# A nanobody against extracellular matrix protein 1

The target is extracellular matrix protein 1 from Cypriniformes, possibly a single domain of it.

Target sequence: MVWTSTILSILILQFISLGGGQNTDPDVLLKSSFPPAQPSLMNLNAICLHGSGRARYPASIFPPSGYAYARRAGNAVNRLEAWFSQCCNEDVARGNGEILCCAKQAWEAALSQFCTEEFSTMTMPHECCERRGEDRWNCFTTQAPNPYYKSLPGNLAPVVPADRIFTWDPNTC

Starting nanobody, numbered sequentially along the chain: DVQLQASGGGSVQAGGSLRLSCVASQNVSDFKSMGWYRQVPGSQRERVALIKDDKITYAGSVEGRFTISRDNAKNSIYLQMNNLKPEDSAVYYCRAREGLIYWGQGTQVTVSS

Predicted complex (target, then binder):
């Protein structure tokens, strides 16, 4: 039971550091990150440069039950950040157009997987998942709370490996 | 906006040496990576040498002959090219990356037999 105390201690310390009662609820924490913003030339530099300072949602921060939506939304963020790291890799892209194309495909893939998971529940899916094609993407884009992919000053996110393989198609760029 | 200026190209006989310079408009230590690429007509640019996260890598065709270095005081990187061969003839470009990629102007290197 030692490892669970480490994650709980981090959450408790954050709670204690903030003077109590603040932002221990995973649903509240996700409001600053989900849905992720659509990649664009305006935010691509921050996507690649500041990823280590943006939030991650490892499974260990959630209680065993009662947070199914937050887990799915958190997983989408974790996948996307891991796939952004792939897109920003020196060996993947030759220019900024290719990085952006990869990042856009990663964004669509992460939200498509999120919607697949939303439809697999007995509750109503996320409203944007009920839309199709570009309407779905526009719906997510208008709801994004962090359009410029800002990070928290002085924080380093824990590494959360992607639980899905991501490939992208440079020919559809 | 990031600006890179490459210089030091020229003509040299096979077996000779050249040193390329690339001056950046900001501290070179601020970039995630910097490096040198080269291009012959009709081909894509190929990586020659790269400094990324303090690790240096070289293309196999230049390893042991070329040396990349960084001078933070002069906001510059260099490519020392020794034992030049005619197949090293190309336009050489410096590249910097933070999140985005930036290219310098090319500098021509011509190696005659």
């Amino acid at each position: 039971m030692v490892w669970t105390s480490t994650i709980l201690s981090i959450l408790i310390l954050q709670f204690i550091s903030l003077g109590g009662g603040q932002n221990t609820d995973p649903d509240v924490l996700l409001k600053s990150s989900f849905p992720p913003a659509q990649p664009s030339l305006m935010n691509l530099n921050a996507i690649c440069l500041h990823g280590s300072g943006r939030a991650r949602y490892p499974a260990s921060i959630f209680p065993p039950s009662g947070y199914a939506y937050a887990r799915r939304a958190g997983n989408a963020v974790n996948r996307l950040e891991a796939w952004f790291s792939q897109c920003c890799n020196e060996d993947v892209a030759r220019g900024n157009g290719e990085i952006l194309c990869c990042a856009k495909q990663a964004w669509e893939a992460a939200l498509s997987q999120f919607c697949t998971e939303e439809f697999s529940t007995m509750t109503m899916p996320h409203e944007c998942c009920e839309r199709r094609g570009e309407d779905r993407w526009n719906c997510f884009t208008t709801q994004a709370p962090n359009p410029y992919y800002k990070s928290l000053p002085g924080n380093l996110a824990p590494v959360v490996p992607a639980d899905r393989i991501f490939t992208w198609d440079p020919n559809t760029c | 906006d990031v600006q890179l200026q490459a210089s030091g190209g020229g003509s040299v006989q096979a077996g000779g040496s050249l040193r390329l310079s690339c001056v950046a408009s900001q501290n070179v230590s601020d970039f995630k990576s910097m490096g040198w690429y080269r291009q012959v007509p009709g081909s894509q640019r190929e990586r020659v040498a790269l400094i990324k996260d303090d690790k240096i890598t070289y293309a196999g065709s230049v390893e042991g002959r070329f040396t990349i270095s960084r001078d933070n005081a002069k906001n510059s990187i260099y490519l020392q090219m020794n034992n030049l061969k005619p197949e090293d003839s190309a336009v050489y470009y410096c590249r910097a990356r933070e999140g985005l990629i930036y290219w310098g102007q090319g500098t021509q290197v011509t190696v005659s037999s």

All structures and binding outcomes here are computed predictions, not measurements.

## CDR1 and CDR3

Step 1 changes S to L at position 33, in the binder's CDR1. With this mutation, the binder appears in the model to bind the target less tightly. A small hydroxyl gives way to a larger, greasy side chain, but neither version docks convincingly, so there are no contacts to explain the difference. The starting design remains the current lead.

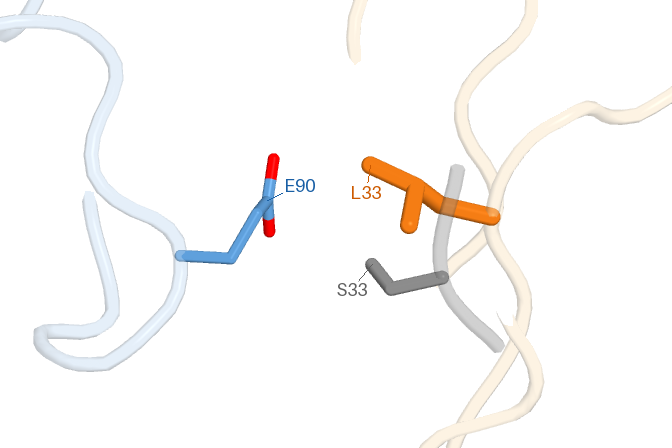
S to L at position 33 near target E90, with the old side chain in gray, the new one in orange and the target in blue. Only one of the repeated predictions is pictured each time, with dashes for its possible hydrogen bonds; the text goes by what most predictions agree on, which may be fewer bonds.

Step 2 combines S to N at position 33 with two CDR3 mutations, R to K at 97 and G to S at 99. The set is expected to lower affinity. All three new side chains are polar, and the positive charge at 97 is retained. The binder still has no reliable placement, so we cannot apportion the loss, and the starting design stays.

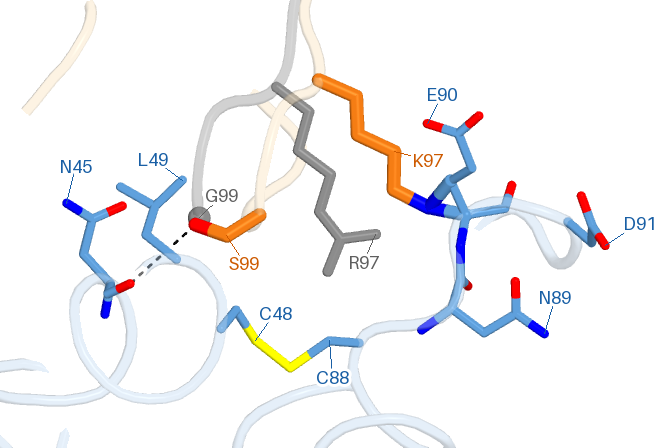
R to K at 97 and G to S at 99, with target N45, C48, L49 and C88 through D91.

Step 3 is R to I at position 97 alone. From what the model says, it likely diminishes binding. A long, charged side chain becomes a branched hydrophobic one, again without a trustworthy complex to interpret. The mutation is dropped.

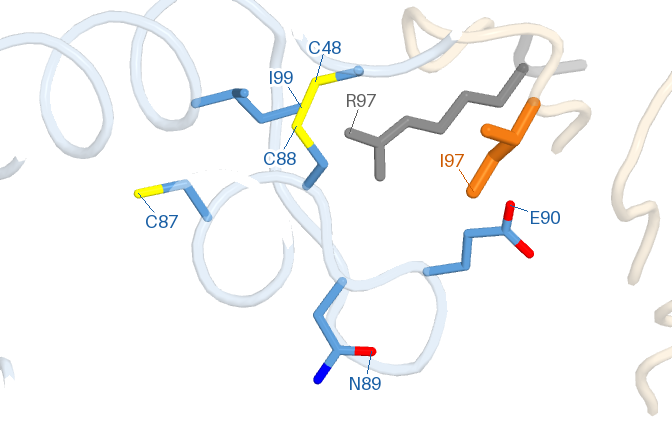
R to I at 97, with target C48, C87 through E90, and I99.

## CDR3 positions 98 to 102

Step 4 makes two CDR3 mutations, E to Y at position 98 and I to Y at 101. Predicted affinity goes up, and we now have a defined complex. Binder Y98 rests against L49 on a target helix, and its backbone hydrogen-bonds to target N45. Binder Y101 lies across target E90, G95 and I99, with a backbone hydrogen bond to target N96.

Tyrosine offers a broad ring for covering exposed hydrophobic surface. Removing a glutamate may also help near the target's acidic E90 and D91. The two mutations arrive together, so neither gets sole credit, and both pass into the current lead.

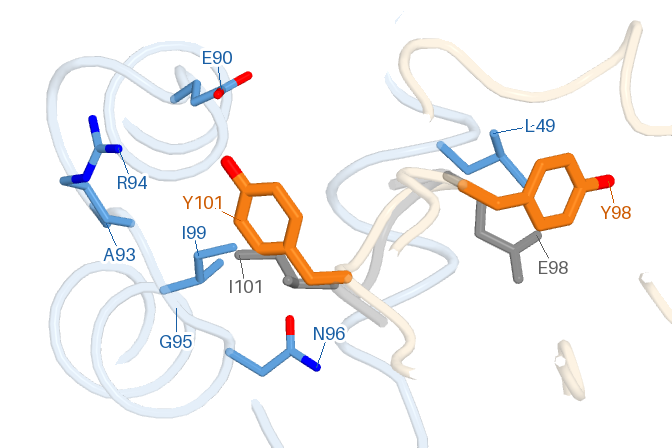
I to Y at 101 and E to Y at 98, with target L49, E90, G95, N96 and I99.

Step 5 changes Y to L at position 101. The variant is predicted to be a weaker binder than the current lead. Leucine keeps the contacts with target G95, N96 and I99 but no longer touches E90. Binder L100 also loses target I99, and binder Y102 loses its hydrogen bond to target N45.

There are gains elsewhere: binder R47 forms a salt bridge with target D91, L50 meets target E90, and K52 hydrogen-bonds to target N89. In this background, they apparently do not repay what CDR3 gives up. Y101 stays.

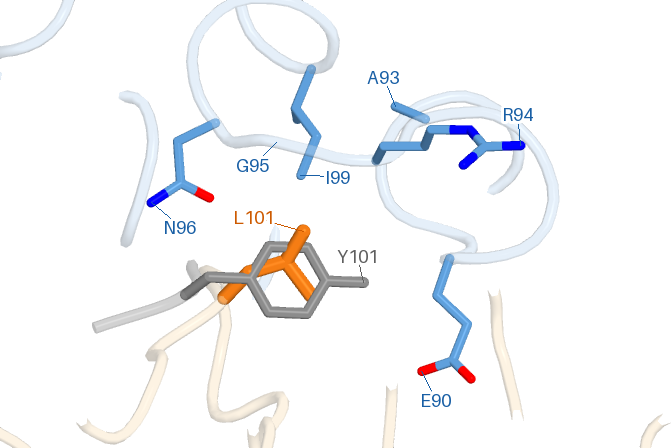
Y to L at 101, with target E90, A93 through N96, and I99.

Step 6 is G to K at position 99. With lysine here, the modelled binder appears to bind far less tightly, and it no longer docks reliably. In the current lead, binder G99 just grazes target N45, C48 and L49. Such light contact need not mean spare room: glycine may be what lets the loop lie this close to the helix. It is retained.

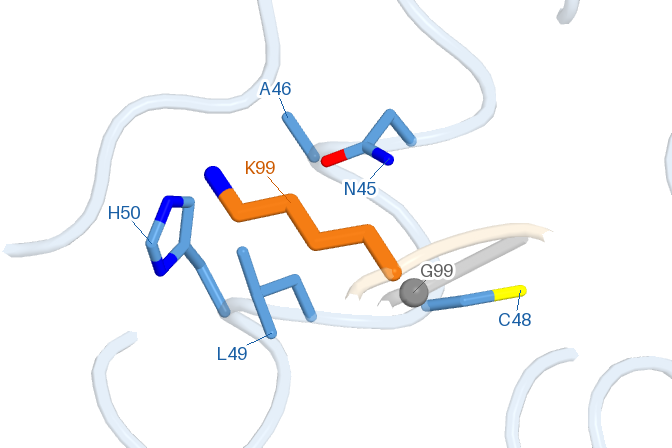
G to K at 99, laid onto the earlier design's pose, with target N45, A46, C48, L49 and H50.

Step 7 pairs Y to H at position 101 with Y to T at 102. These mutations are expected to lower affinity sharply, and the binder's placement becomes uncertain. Histidine is smaller and more polar than the ring that covered target G95 and I99, while threonine is probably too short to make Y102's hydrogen bond to target N45. Either could matter, and both tyrosines stay.

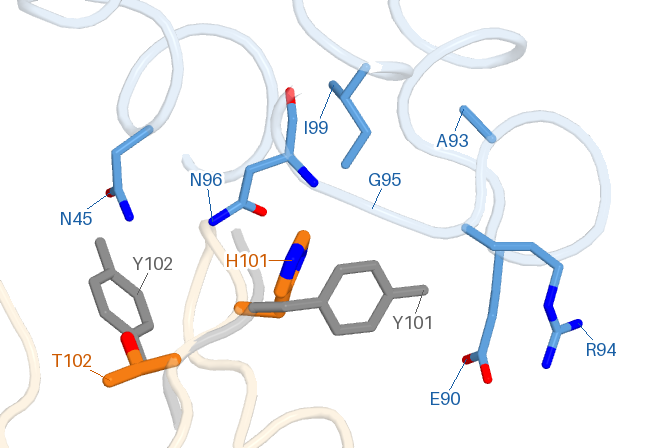
Y to H at 101 and Y to T at 102, laid onto the earlier design's pose, with target N45, E90, G95, N96 and I99.

## CDR3 and its neighboring loops

Step 8 changes S to A at position 33 and R to G at 97. By the model's account, the pair likely diminishes binding a great deal, leaving no dependable complex. Binder S33 only brushed target E90, whereas R97 hydrogen-bonded to the backbone of target C88. Removing the arginine side chain, and perhaps loosening the loop, is the more obvious suspect, though this step cannot separate the two. Neither is kept.

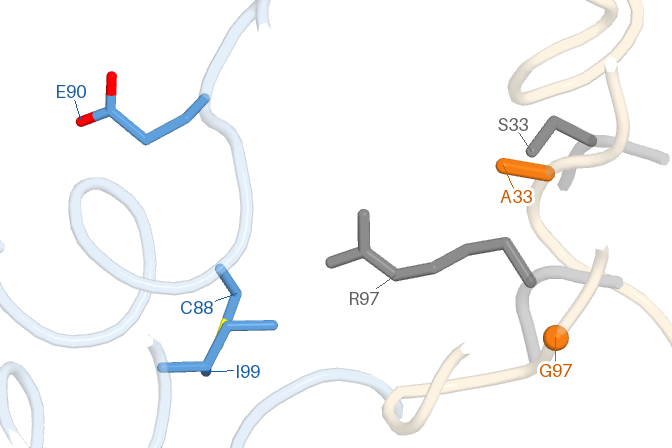
R to G at 97 and S to A at 33, with target C88, E90 and I99.

Step 9 is G to Q at position 99. Predicted affinity goes down steeply, and the defined docking is lost. Glutamine is neutral yet fares as lysine did, so charge alone is an unlikely explanation. More plausibly, a long side chain cannot fit against target N45, C48 and L49, or the loop needs a backbone shape that glycine allows. G99 stays.

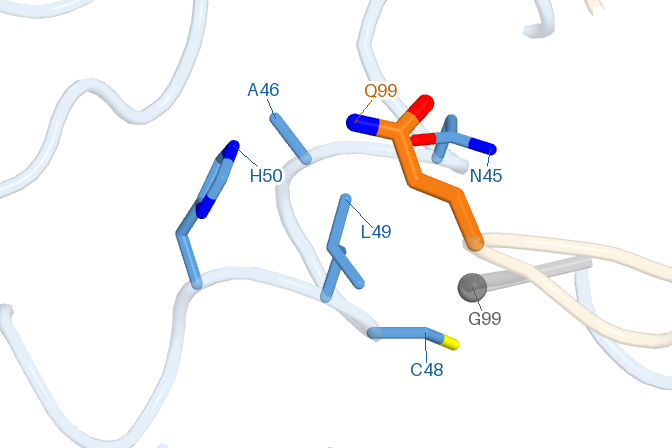
G to Q at 99, laid onto the earlier design's pose, with target N45, A46, C48, L49 and H50.

Step 10 combines Y to N at position 98 with Y to V at 101. This variant is computed to be much the weaker binder, with no settled position on the target. Asparagine is a poor hydrophobic partner for target L49, and valine has little reach across target E90, G95 and I99. Shrinking both rings probably removes too much contact surface, and the current lead is unchanged.

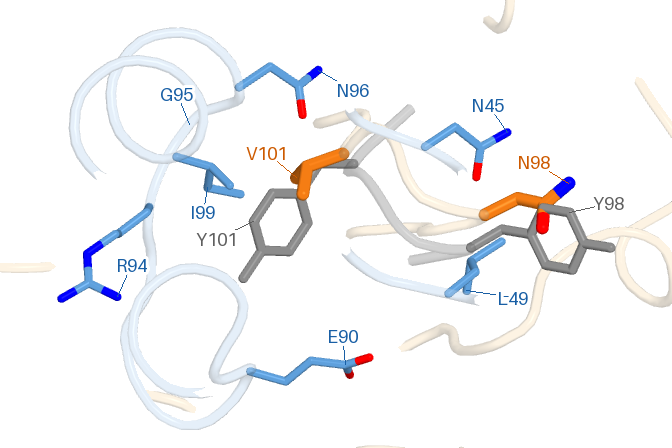
Y to V at 101 and Y to N at 98, with target N45, L49, E90, G95, N96 and I99.

Step 11 makes three mutations: K to R at position 52 in CDR2, G to P at 99 and Y to W at 101. With these, the binder appears to bind far less tightly in the prediction, which yields no credible complex. Arginine could in principle keep K52's salt bridge with target E90, and tryptophan is still aromatic, though bulkier. Proline tightly restricts the backbone at a position already sensitive to substitution, making it a plausible but unproven cause. All three are discarded.

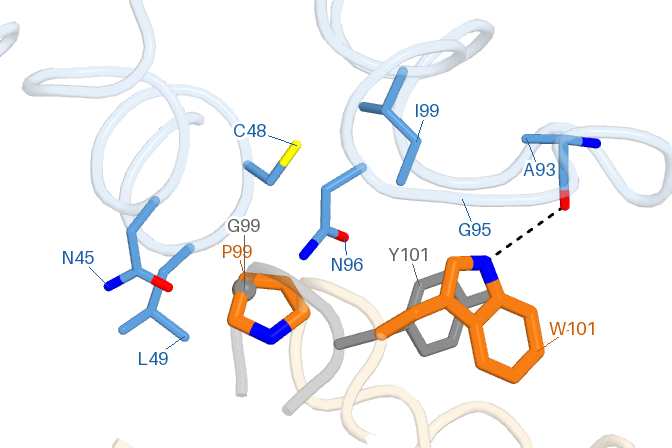
Y to W at 101 and G to P at 99, with target N45, C48, L49, G95, N96 and I99.

## CDR3 beside target L44 and N45

Step 12 changes L to I at position 100. This mutation is expected to raise affinity substantially. Leucine nestled against target L44, N45, N96 and I99. Isoleucine keeps the first three, gives up I99 and adds a backbone hydrogen bond to N45. Its neighbors engage further too: binder R97 now lies against target E90, while binder Y101 hydrogen-bonds to E90 and presses against target N96.

The two side chains are isomers, so the difference is one of shape. Isoleucine branches next to the backbone and favors extended conformations, which may seat the whole loop better. This variant becomes the current lead.

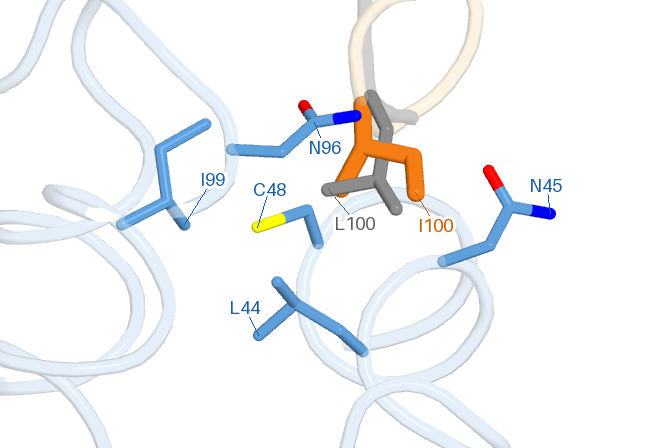
L to I at 100, with target L44, N45, C48, N96 and I99.

## CDR2, CDR3 and the target loop around E90

Step 13 pairs L to R at position 50, in CDR2, with R to M at 97. The model suggests that this likely diminishes binding. Binder L50 had no lasting contact, and R50 forms a salt bridge with target E90, as does binder R95. M97 still leans on E90 but lacks arginine's salt bridge to it and the hydrogen bond to target C88's backbone.

Binder Y101 also trades its hydrogen bond to E90 for one to the backbone of target A93. The new salt bridges apparently fail to cover these losses, and the pair is set aside.

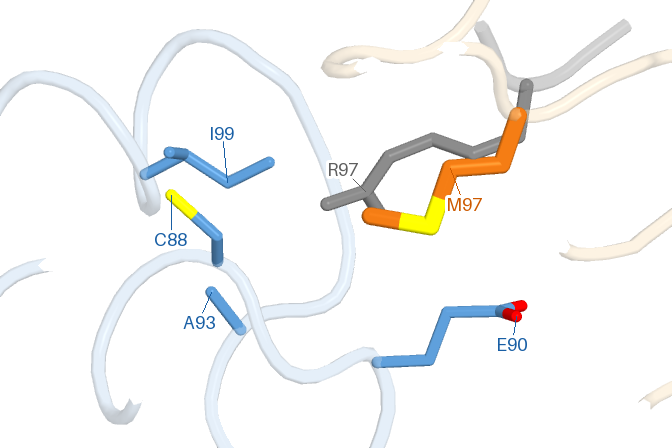
R to M at 97, with target C88, E90, A93 and I99.

Step 14 changes Y to R at position 98, Y to E at 101 and Y to S at 102. Predicted affinity falls a long way, although the complex remains defined. Binder R98 still touches target L49. E101 holds on to target G95 and N96 but loses E90, R94 and I99, and S102 lets go of target N45. Binder R95 gains a salt bridge with target E90 as K52 loses one.

A carboxylate seems ill suited to a site between a hydrophobic isoleucine and another glutamate, though all three mutations may contribute. None is carried forward.

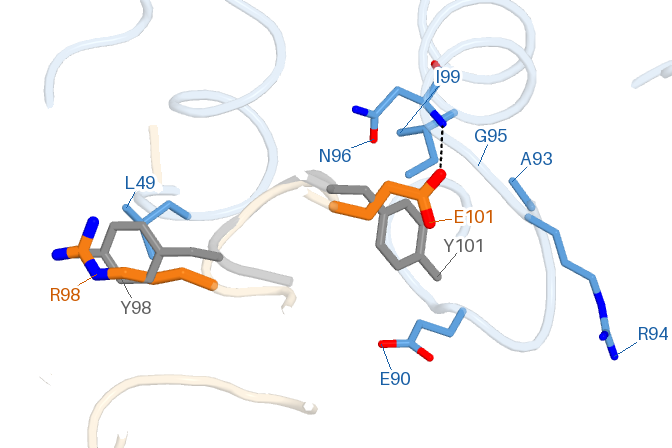
Y to E at 101 and Y to R at 98, with target L49, E90, R94, G95, N96 and I99.

Step 15 combines K to R at position 52, Y to N at 98 and Y to V at 101. The variant is predicted to be far weaker than the current lead, and it cannot be placed reliably. As in step 10, the rings that covered target L49 and the E90 to I99 surface are gone. Having I100 and R52 in the binder does not rescue that pair, and the current lead stands.

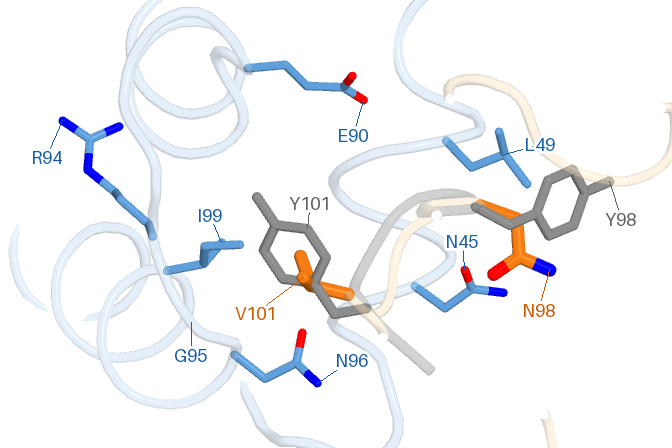
Y to V at 101 and Y to N at 98, with target N45, L49, E90, G95, N96 and I99.

Step 16 changes Y to W at position 98, G to D at 99 and Y to F at 101. With this set, the modelled binder appears to bind much less tightly and loses its defined orientation. Both aromatic positions stay aromatic, although phenylalanine lacks the hydroxyl for hydrogen-bonding to target E90. Aspartate puts bulk and charge where glycine skimmed the target helix, which fits the earlier results at 99 without isolating the cause. The set is dropped.

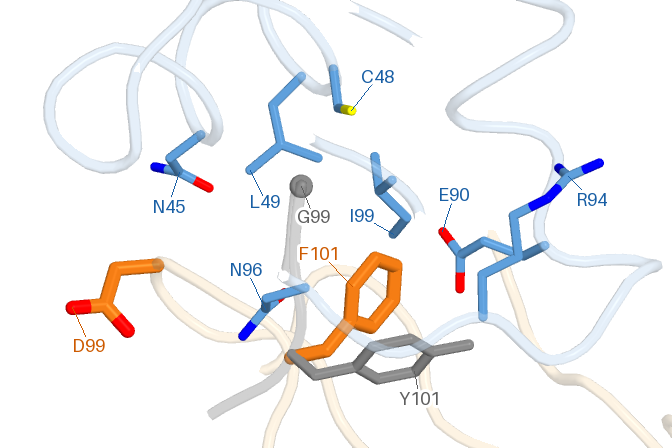
Y to F at 101 and G to D at 99, with target N45, C48, L49, E90, N96 and I99.

Step 17 makes D to G at position 54 in CDR2, Y to N at 98 and I to L at 100. Together they are expected to lower affinity greatly, and no convincing complex emerges. Binder D54 made no persistent contact. The other two mutations remove the ring on target L49 and undo step 12, which likely accounts for much of the loss. The current lead holds.

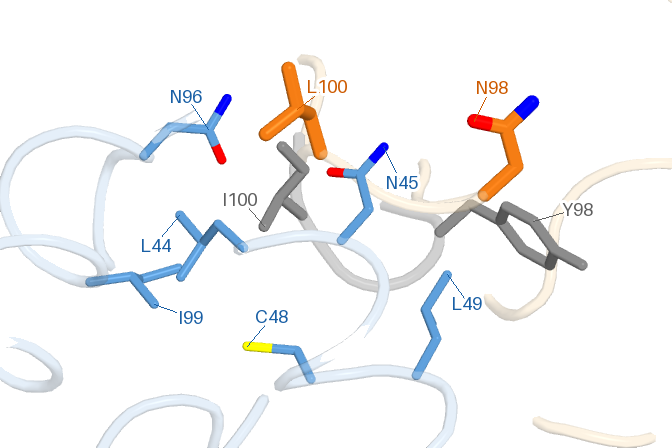
I to L at 100 and Y to N at 98, with target L44, N45, C48, L49, N96 and I99.

Step 18 combines L to R at position 50, R to M at 97 and Y to L at 101. From what the model says, the combination likely enhances binding. Binder R50 lies against target E90 and forms salt bridges with both E90 and D91. M97 gives up arginine's polar contacts and stretches along target C88, N89 and E90. L101 retains target G95 and I99 and the backbone hydrogen bond to N96, but withdraws from E90 and R94. Binder R95 pairs with E90 as K52 releases it.

This variant differs from step 13 only by leucine at 101, so leucine helps here even though it hurt in step 5. One reading is that tyrosine is useful while it engages target E90, but once R50 and R95 take that role, a smaller residue lets them settle better. All three mutations are kept.

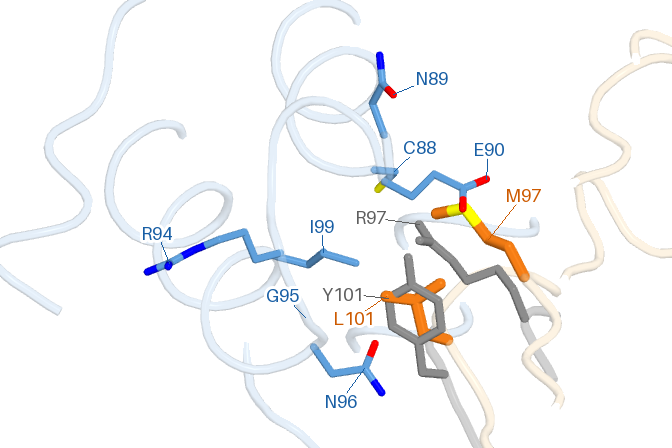
Y to L at 101 and R to M at 97, with target C88, N89, E90, G95, N96 and I99.

## The complete interface

The best design overall comes from step 18, with a confidently modelled interface and far stronger predicted binding than the start. It carries R50, M97, Y98, I100 and L101 in place of the original residues.

Final sequence: DVQLQASGGGSVQAGGSLRLSCVASQNVSDFKSMGWYRQVPGSQRERVARIKDDKITYAGSVEGRFTISRDNAKNSIYLQMNNLKPEDSAVYYCRAMYGILYWGQGTQVTVSS

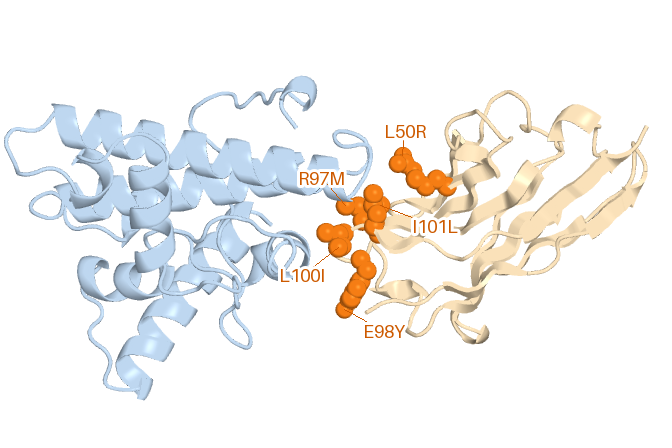
The whole final complex, with the target in pale blue, the binder in pale orange and side chains that differ from the start as orange spheres.

## What this target wants

The predictions favor positive charge around the target's acidic loop. Binder R50 and R95 pair with target E90, while R50, K52 and framework R47 pair with target D91. Binder S33 adds a hydrogen bond to E90, and M97 lines the loop from C88 to E90.

Against the neighboring helices, they favor closely fitted hydrophobic side chains in CDR3. Y98 covers target L49, and isoleucine is preferred to leucine at 100, against target L44, N45 and N96. Position 101 suits a sizeable residue covering target G95 and I99, with its backbone bonded to N96: leucine alongside R50 and M97, and tyrosine in the earlier background.

The predictions argue against replacing the binder's G99, since every variant that did so fared worse. They also disfavor asparagine at 98, valine, histidine or glutamate at 101, and short side chains at 102, although these were only tried in combinations. Extra salt bridges alone do not ensure a predicted gain, and the favored design has them together with a well-seated CDR3.